# Refining a nanobody against a grapevine glutathione S-transferase

The target is a glutathione S-transferase from Vitis.

Target sequence: MENPSLSLSSFLNISMKPGRMLPGCCLMIYERAKVRFWASFLNQQLFEDMGRVITSDGEAQEKATKDLFEKLTILEEGMKDFFPGGTPSINGENMGLLDILMYALFGPYKAHEEVLGMKMIDPERNSLLFSWVMALTELPVVKESTPPHEKLVALVQFIRQNALQSCVA

Starting nanobody, numbered sequentially along the chain: QVQLVESGGGLVQAGGSLRLSCTASGRTSSILIAAWFRQAPGKEREFLATVIGSSGKAYYMDSVKGRFTISRDKGKNTVYLQMDSLKPEDTAVYYCTAFLDSDVYTLYWGQGTQVTVSS

Computed backbone of the complex, before any changes:
């Protein structure tokens, strides 16, 4: 009786949720899922491939490199949703989750190039990703936290040499 | 609670086709983003393809591009992997993964479905 209006209100709220709230709510849910997906892709798929490229040679390295470059093409297409003008826009004071993971993977790209003799991030192959890495490396917080180039080269070489010695076993 | 269930696997001869299905069960949830992986015996799990967003744009690794097609149904609770021109090296357990609208912070995985391609 007095509660029928509360029951009707609850029913109307359920019925109205999809139509009234969907444009904003649905976009927010999809945007959150996109960030989570690409973070997982970076943190798992690309990290694994990068590791395999650094720690292998011969046919194994060629296969890992092909896989890495294919996934970078997929990543570039996905990142267009986040940089619709084609130019990365980064808050100079704060890095988001995707920025942090991208820097962790590709910030030392010059060290990778020096040790491996190949461009891991190539502006002709992946112009958006290259611009994104360049913008990240210019952030003051990144410059303050990044080891000198020679130390990064030594680290990549150390990891690679130890892995190549161990792979024969 | 919510589970992804793969089906449609089986034995097929080389050159044949299979269609895998991945359905969110236990609730009426929409699949926002889905991907397919596979794992052959003694090998690491391999990413194959993903379908993203309301537009349904799909991305493929070269090893399956042109042969496999990922898609979603109209109801958005089932994702498919159409596999054509199958080769013995496609033999693996196939897994689907998804983010659902009911919980965008959890990546759900299915239990896998076996695909065996005989020569």

All structures and binding effects described here are computed predictions, not measurements.

## Candidate 1: L32F

In the binder's CDR1, L32 rests against target I29, Y30 and A33. With L32F, the candidate scores far below the starting design, which remains the working design. No reliable bound arrangement emerges, so contacts cannot explain the result, though the ring may be too bulky here.

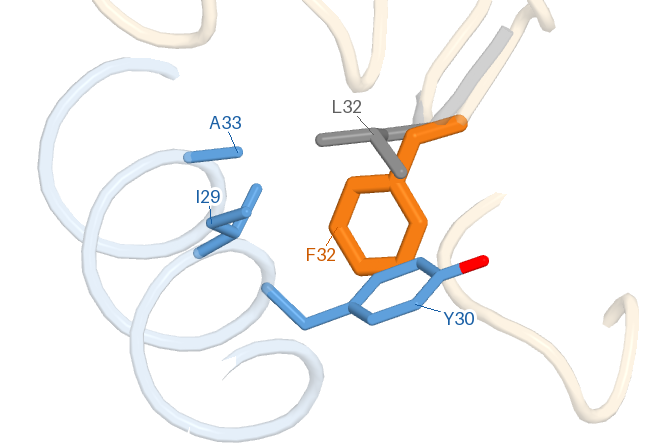
L32F is overlaid on the earlier pose, with the old side chain gray, the new one orange and target I29, Y30 and A33 blue. These views use one predicted model apiece and draw its polar contacts as dashes; the text goes by what most predictions agree on, which may be fewer bonds.

## Candidate 2: Y105E

Y105E replaces a CDR3 tyrosine that lies against target R36. The substitution is predicted to improve binding and enters the working design. The glutamate forms salt bridges with target R32 and R36, and this charge pairing probably outweighs the lost contact between binder V104 and target I29. Framework F37 also gains contact with target Q45.

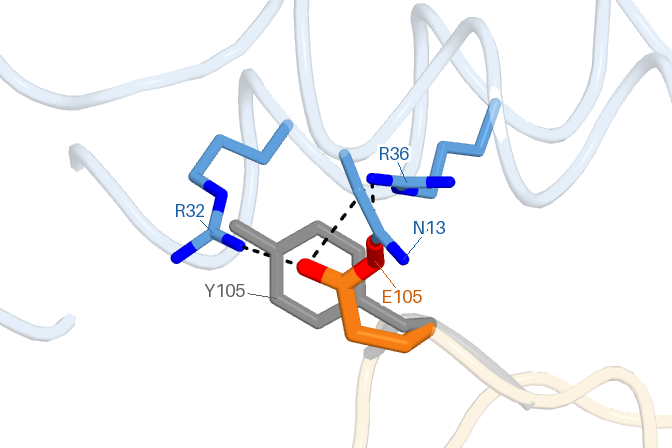
Y105E is shown near target N13, R32 and R36, with the old binder overlaid on the new pose.

## Candidate 3: I33L

CDR1 residue I33 touches target A33, K34 and F37. The I33L candidate is predicted to bind worse and is set aside. Leucine reaches the same residues, so the local contacts offer no clear explanation. Farther away, binder Y59 loses target W38, while binder V104 regains target I29.

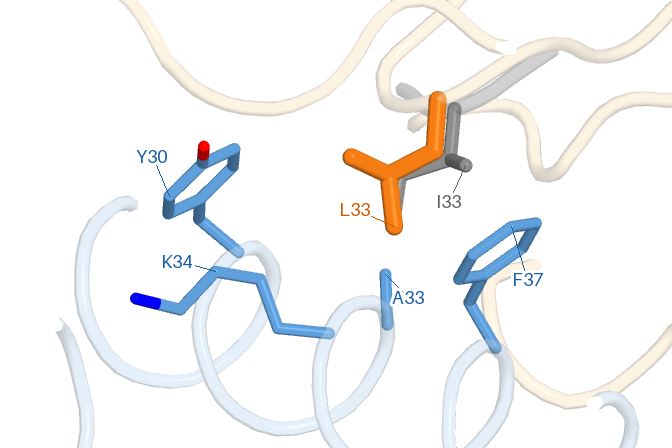
I33L is shown with target Y30, A33, K34 and F37.

## Candidate 4: E105K

E105K reverses the charge of the CDR3 residue paired with target R32 and R36. The modelled interaction gets much weaker, so glutamate stays. Lysine still touches R36, but the salt bridges are gone, and the arginines probably repel its positive charge.

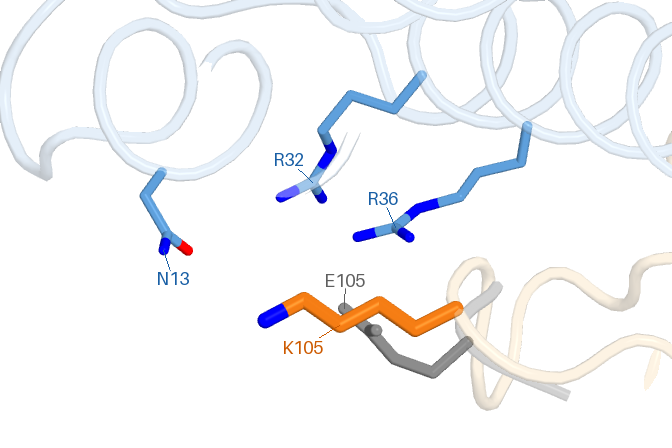
E105K appears beside target N13, R32 and R36.

## Candidate 5: Y59D

In the working design, CDR2 residue Y59 lies across target W38, I74, E77 and G78. Y59D is predicted to be very harmful and is discarded. Aspartate keeps only I74, and binder I52 loses target K34, F37 and W38. Although binder K57 gains a salt bridge to target E77, a short acid seems a poor replacement for a ring covering nonpolar surface beside that glutamate.

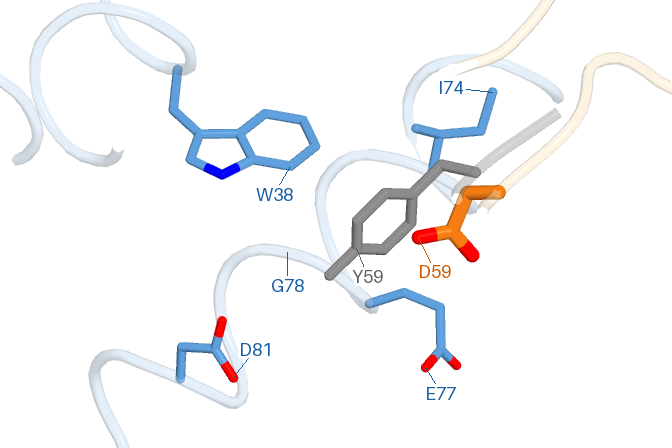
Y59D is shown with target W38, I74, E77, G78 and D81.

## Candidate 6: S54P

S54P alters a CDR2 serine that only grazes target Y30. This candidate scores above the working design and replaces it. Proline makes fuller contact with Y30, probably because its nonpolar ring suits the aromatic side chain. It may also stiffen the loop.

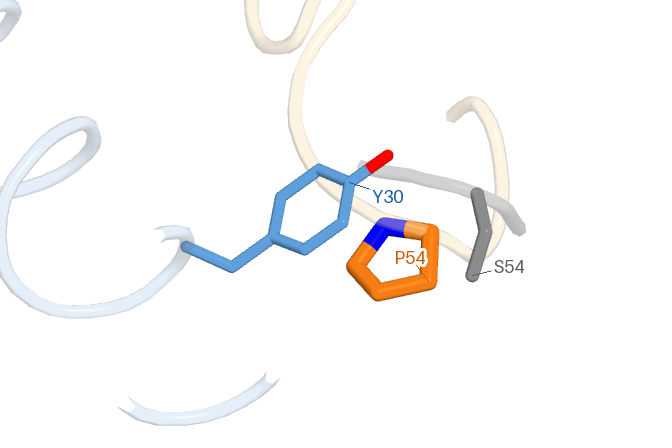
S54P appears next to target Y30.

## Candidate 7: Y59V

Y59V puts a small, branched side chain where the CDR2 tyrosine meets target W38, I74, E77 and G78. It is predicted to impair binding, and tyrosine is retained. Valine touches I74 and E77 but misses W38 and G78, and binder I52 again loses contacts, despite gains elsewhere. Together with Y59D, this suggests that the site needs the reach of the aromatic ring.

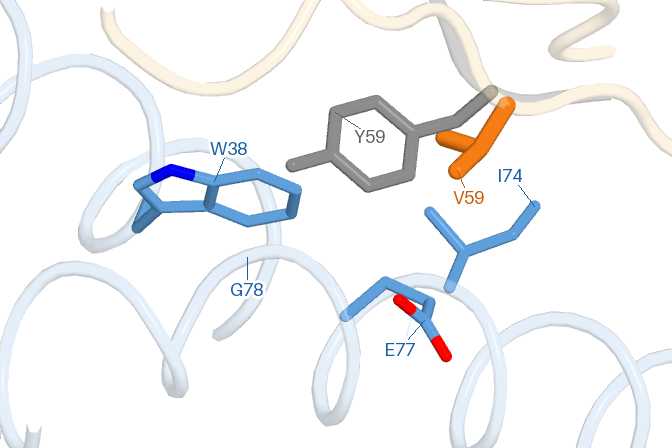
Y59V is shown among target W38, I74, E77 and G78.

## Candidate 8: E105Y

E105Y restores the original tyrosine in place of the CDR3 glutamate bridging target R32 and R36. The candidate is predicted to bind much worse and is dropped. Tyrosine leans against target P18 and R36 but forms no salt bridges, which supports the view that charge matters more than bulk here.

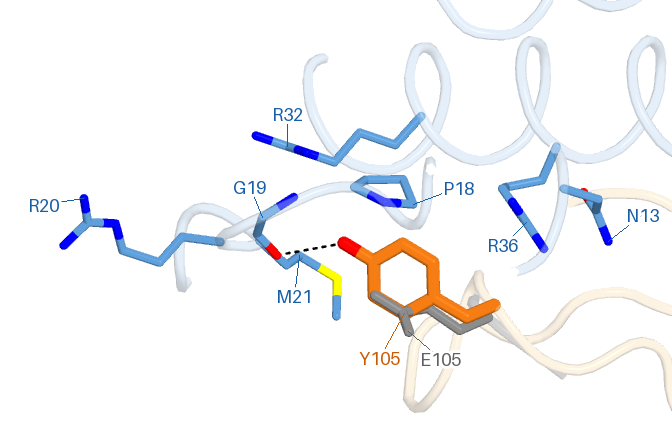
E105Y is shown with target residues including P18, R32 and R36.

## Candidate 9: L32M, G53E and P54Y

This candidate combines L32M in CDR1 with G53E and P54Y in CDR2. Beforehand, binder L32 contacts target I29, Y30 and A33, while binder G53 skims Y30 and P54 rests against it. The result scores far below the working design, and none of the substitutions is kept.

Binder M32 loses target A33, while E53 touches target Y30 and Y54 makes a backbone hydrogen bond to it. Binder Y59 also loses target W38. Crowding around Y30 is plausible, but no single substitution can be blamed.

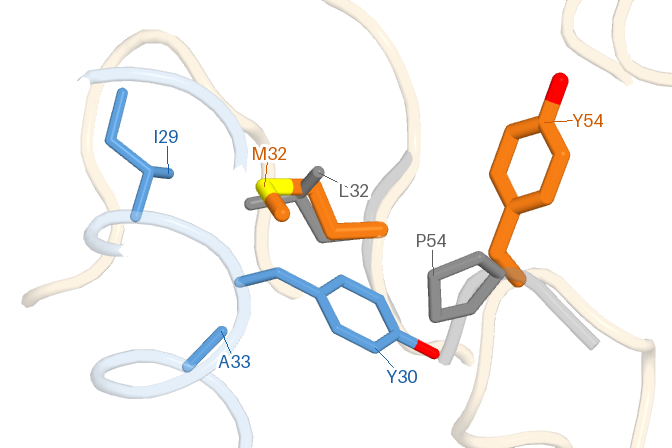
L32M and P54Y are shown with target I29, Y30 and A33.

## Candidate 10: V104M

CDR3 residue V104 makes only glancing contact with target I29, R32 and R36. With V104M, the modelled interaction gets far weaker, so valine stays. Methionine lies against target I29, R32 and A33 and adds a backbone hydrogen bond to R36, but binder E105 loses its salt bridge to R32. The added contacts apparently come at the expense of a more valuable one.

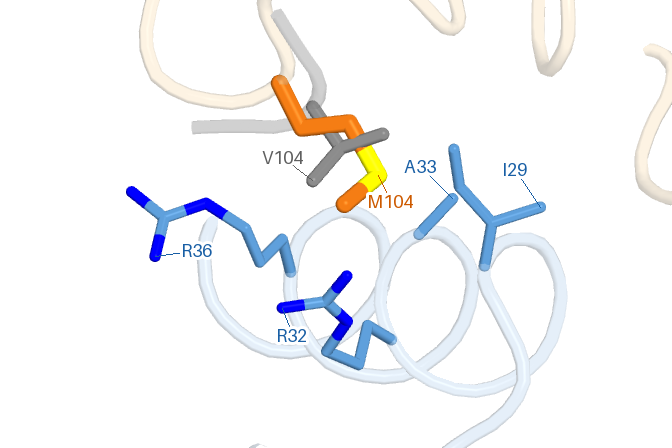
V104M appears with target I29, R32, A33 and R36.

## Candidate 11: L107E

L107E changes a CDR3 leucine that scarcely reaches target S40. The substitution is predicted to be helpful and is carried forward. Glutamate forms a hydrogen bond with S40, which leucine's side chain cannot do, and this likely contributes to the gain. An unfavorable approach between binder E44 and target E48 also disappears.

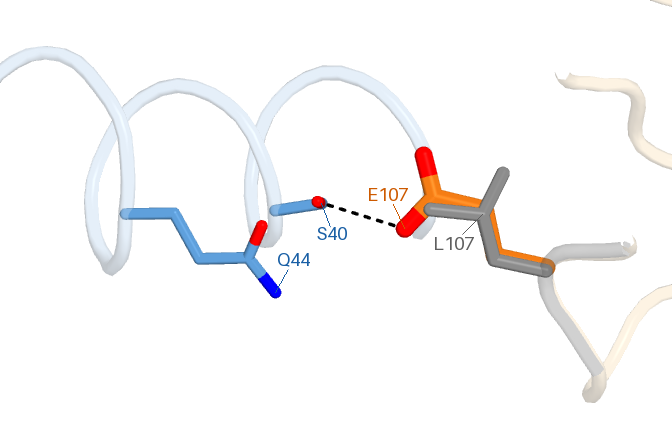
L107E is shown near target S40 and Q44.

## Candidate 12: E105S

E105S places a small, neutral residue at the CDR3 position that pairs with target R32 and R36. Predicted binding is worse, and the working design is unchanged. Serine merely brushes R36 and makes no salt bridges, so polarity without negative charge appears insufficient.

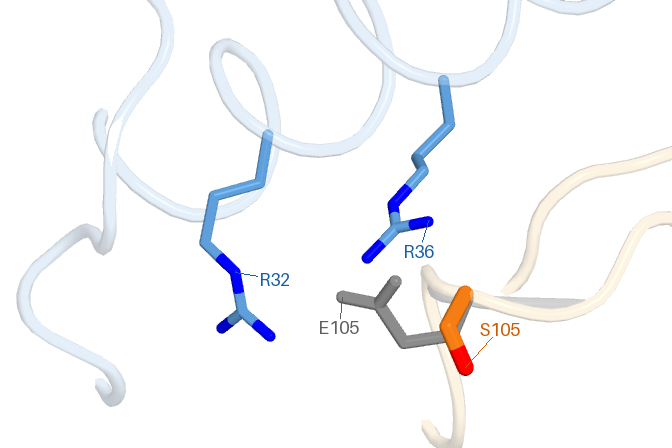
E105S appears beside target R32 and R36.

## Candidate 13: L32F

L32F is now made in the updated working design, where the CDR1 leucine still touches target I29, Y30 and A33. It is again predicted to impair binding greatly and is rejected. This time the ring can be placed: it meets target Y30, A33 and K34 but leaves I29, while binder V104 loses target R32. The shift is consistent with too little room for a large side chain.

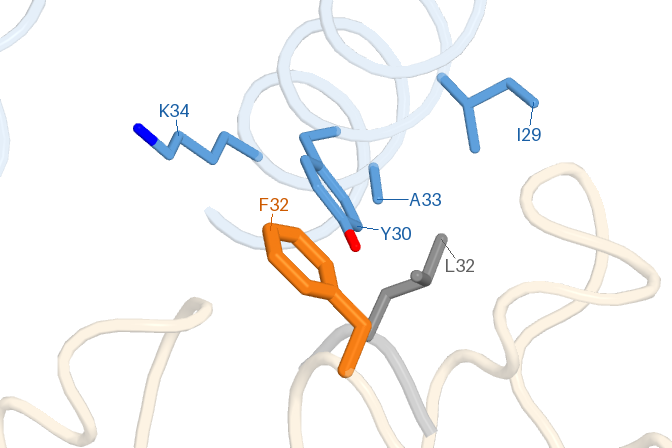
L32F is shown with target I29, Y30, A33 and K34.

## Candidate 14: I52L

CDR2 residue I52 sits against target K34, F37 and W38. I52L is predicted to be harmless, scoring about level with the working design, which keeps isoleucine. Leucine gives up K34 but holds F37 and W38, suggesting that the aromatic residues are the important partners.

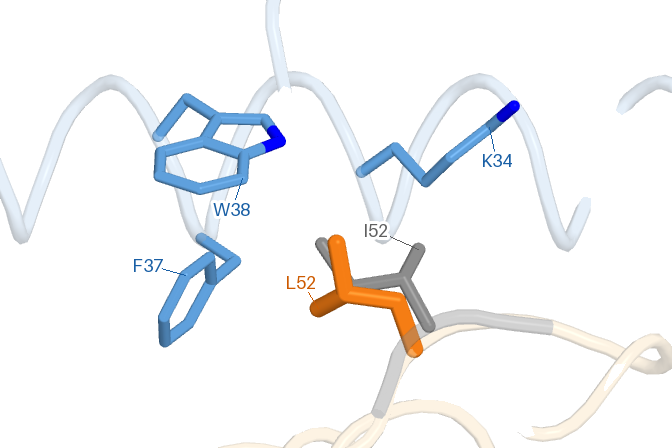
I52L appears with target K34, F37 and W38.

## Candidate 15: L32P, I33A and I52L

Here L32P and I33A in CDR1 accompany I52L in CDR2. Binder L32 touches target I29, Y30 and A33; I33 touches target A33, K34 and F37; and I52 touches target K34, F37 and W38. The modelled interaction gets stronger, and all three substitutions join the working design.

Proline preserves the contacts at position 32, the new alanine reaches only target A33, and L52 holds target F37 and W38. Meanwhile, binder F47 gains target F37, and binder P54 gains target L27. Smaller CDR1 side chains may let the surfaces settle together differently. I52L alone is neutral, but the individual contributions within this combination cannot be separated.

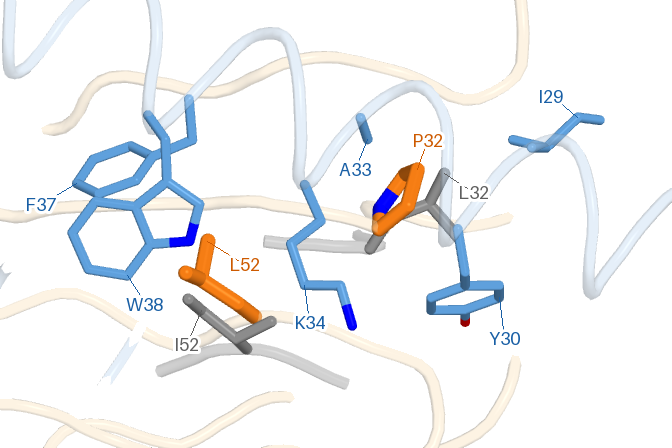
L32P and I52L are shown with target I29, Y30, A33, K34, F37 and W38.

## The final design

Candidate 15 is the best overall. It carries L32P, I33A, I52L, S54P, Y105E and L107E, scores far above the starting design and has a confidently predicted interface.

Final sequence: QVQLVESGGGLVQAGGSLRLSCTASGRTSSIPAAAWFRQAPGKEREFLATVLGPSGKAYYMDSVKGRFTISRDKGKNTVYLQMDSLKPEDTAVYYCTAFLDSDVETEYWGQGTQVTVSS

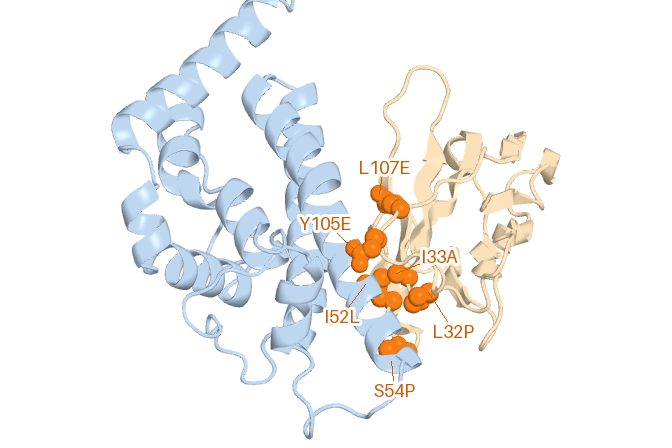
The final complex shows the target in pale blue and the binder in pale orange, with side chains that differ from the start as orange spheres.

## What the target wants from a binder

The predictions favor glutamate at binder position 105, facing target R32 and R36, and at 107, hydrogen bonding to target S40. In CDR2, they favor tyrosine at 59 to span target W38 and I74, proline at 54 against target Y30, and isoleucine or leucine at 52 beside target F37 and W38. Compact residues at binder 32 and 33 do well, at least together and alongside L52. Binder F47, T50, M61 and F99 also line the modelled interface, but their importance is untested.

The predictions disfavor phenylalanine at binder 32, leucine at 33, short side chains at 59, methionine at 104 and loss of the negative charge at 105. Extra contact is not expected to help when it displaces the charge pairing with the target's arginines.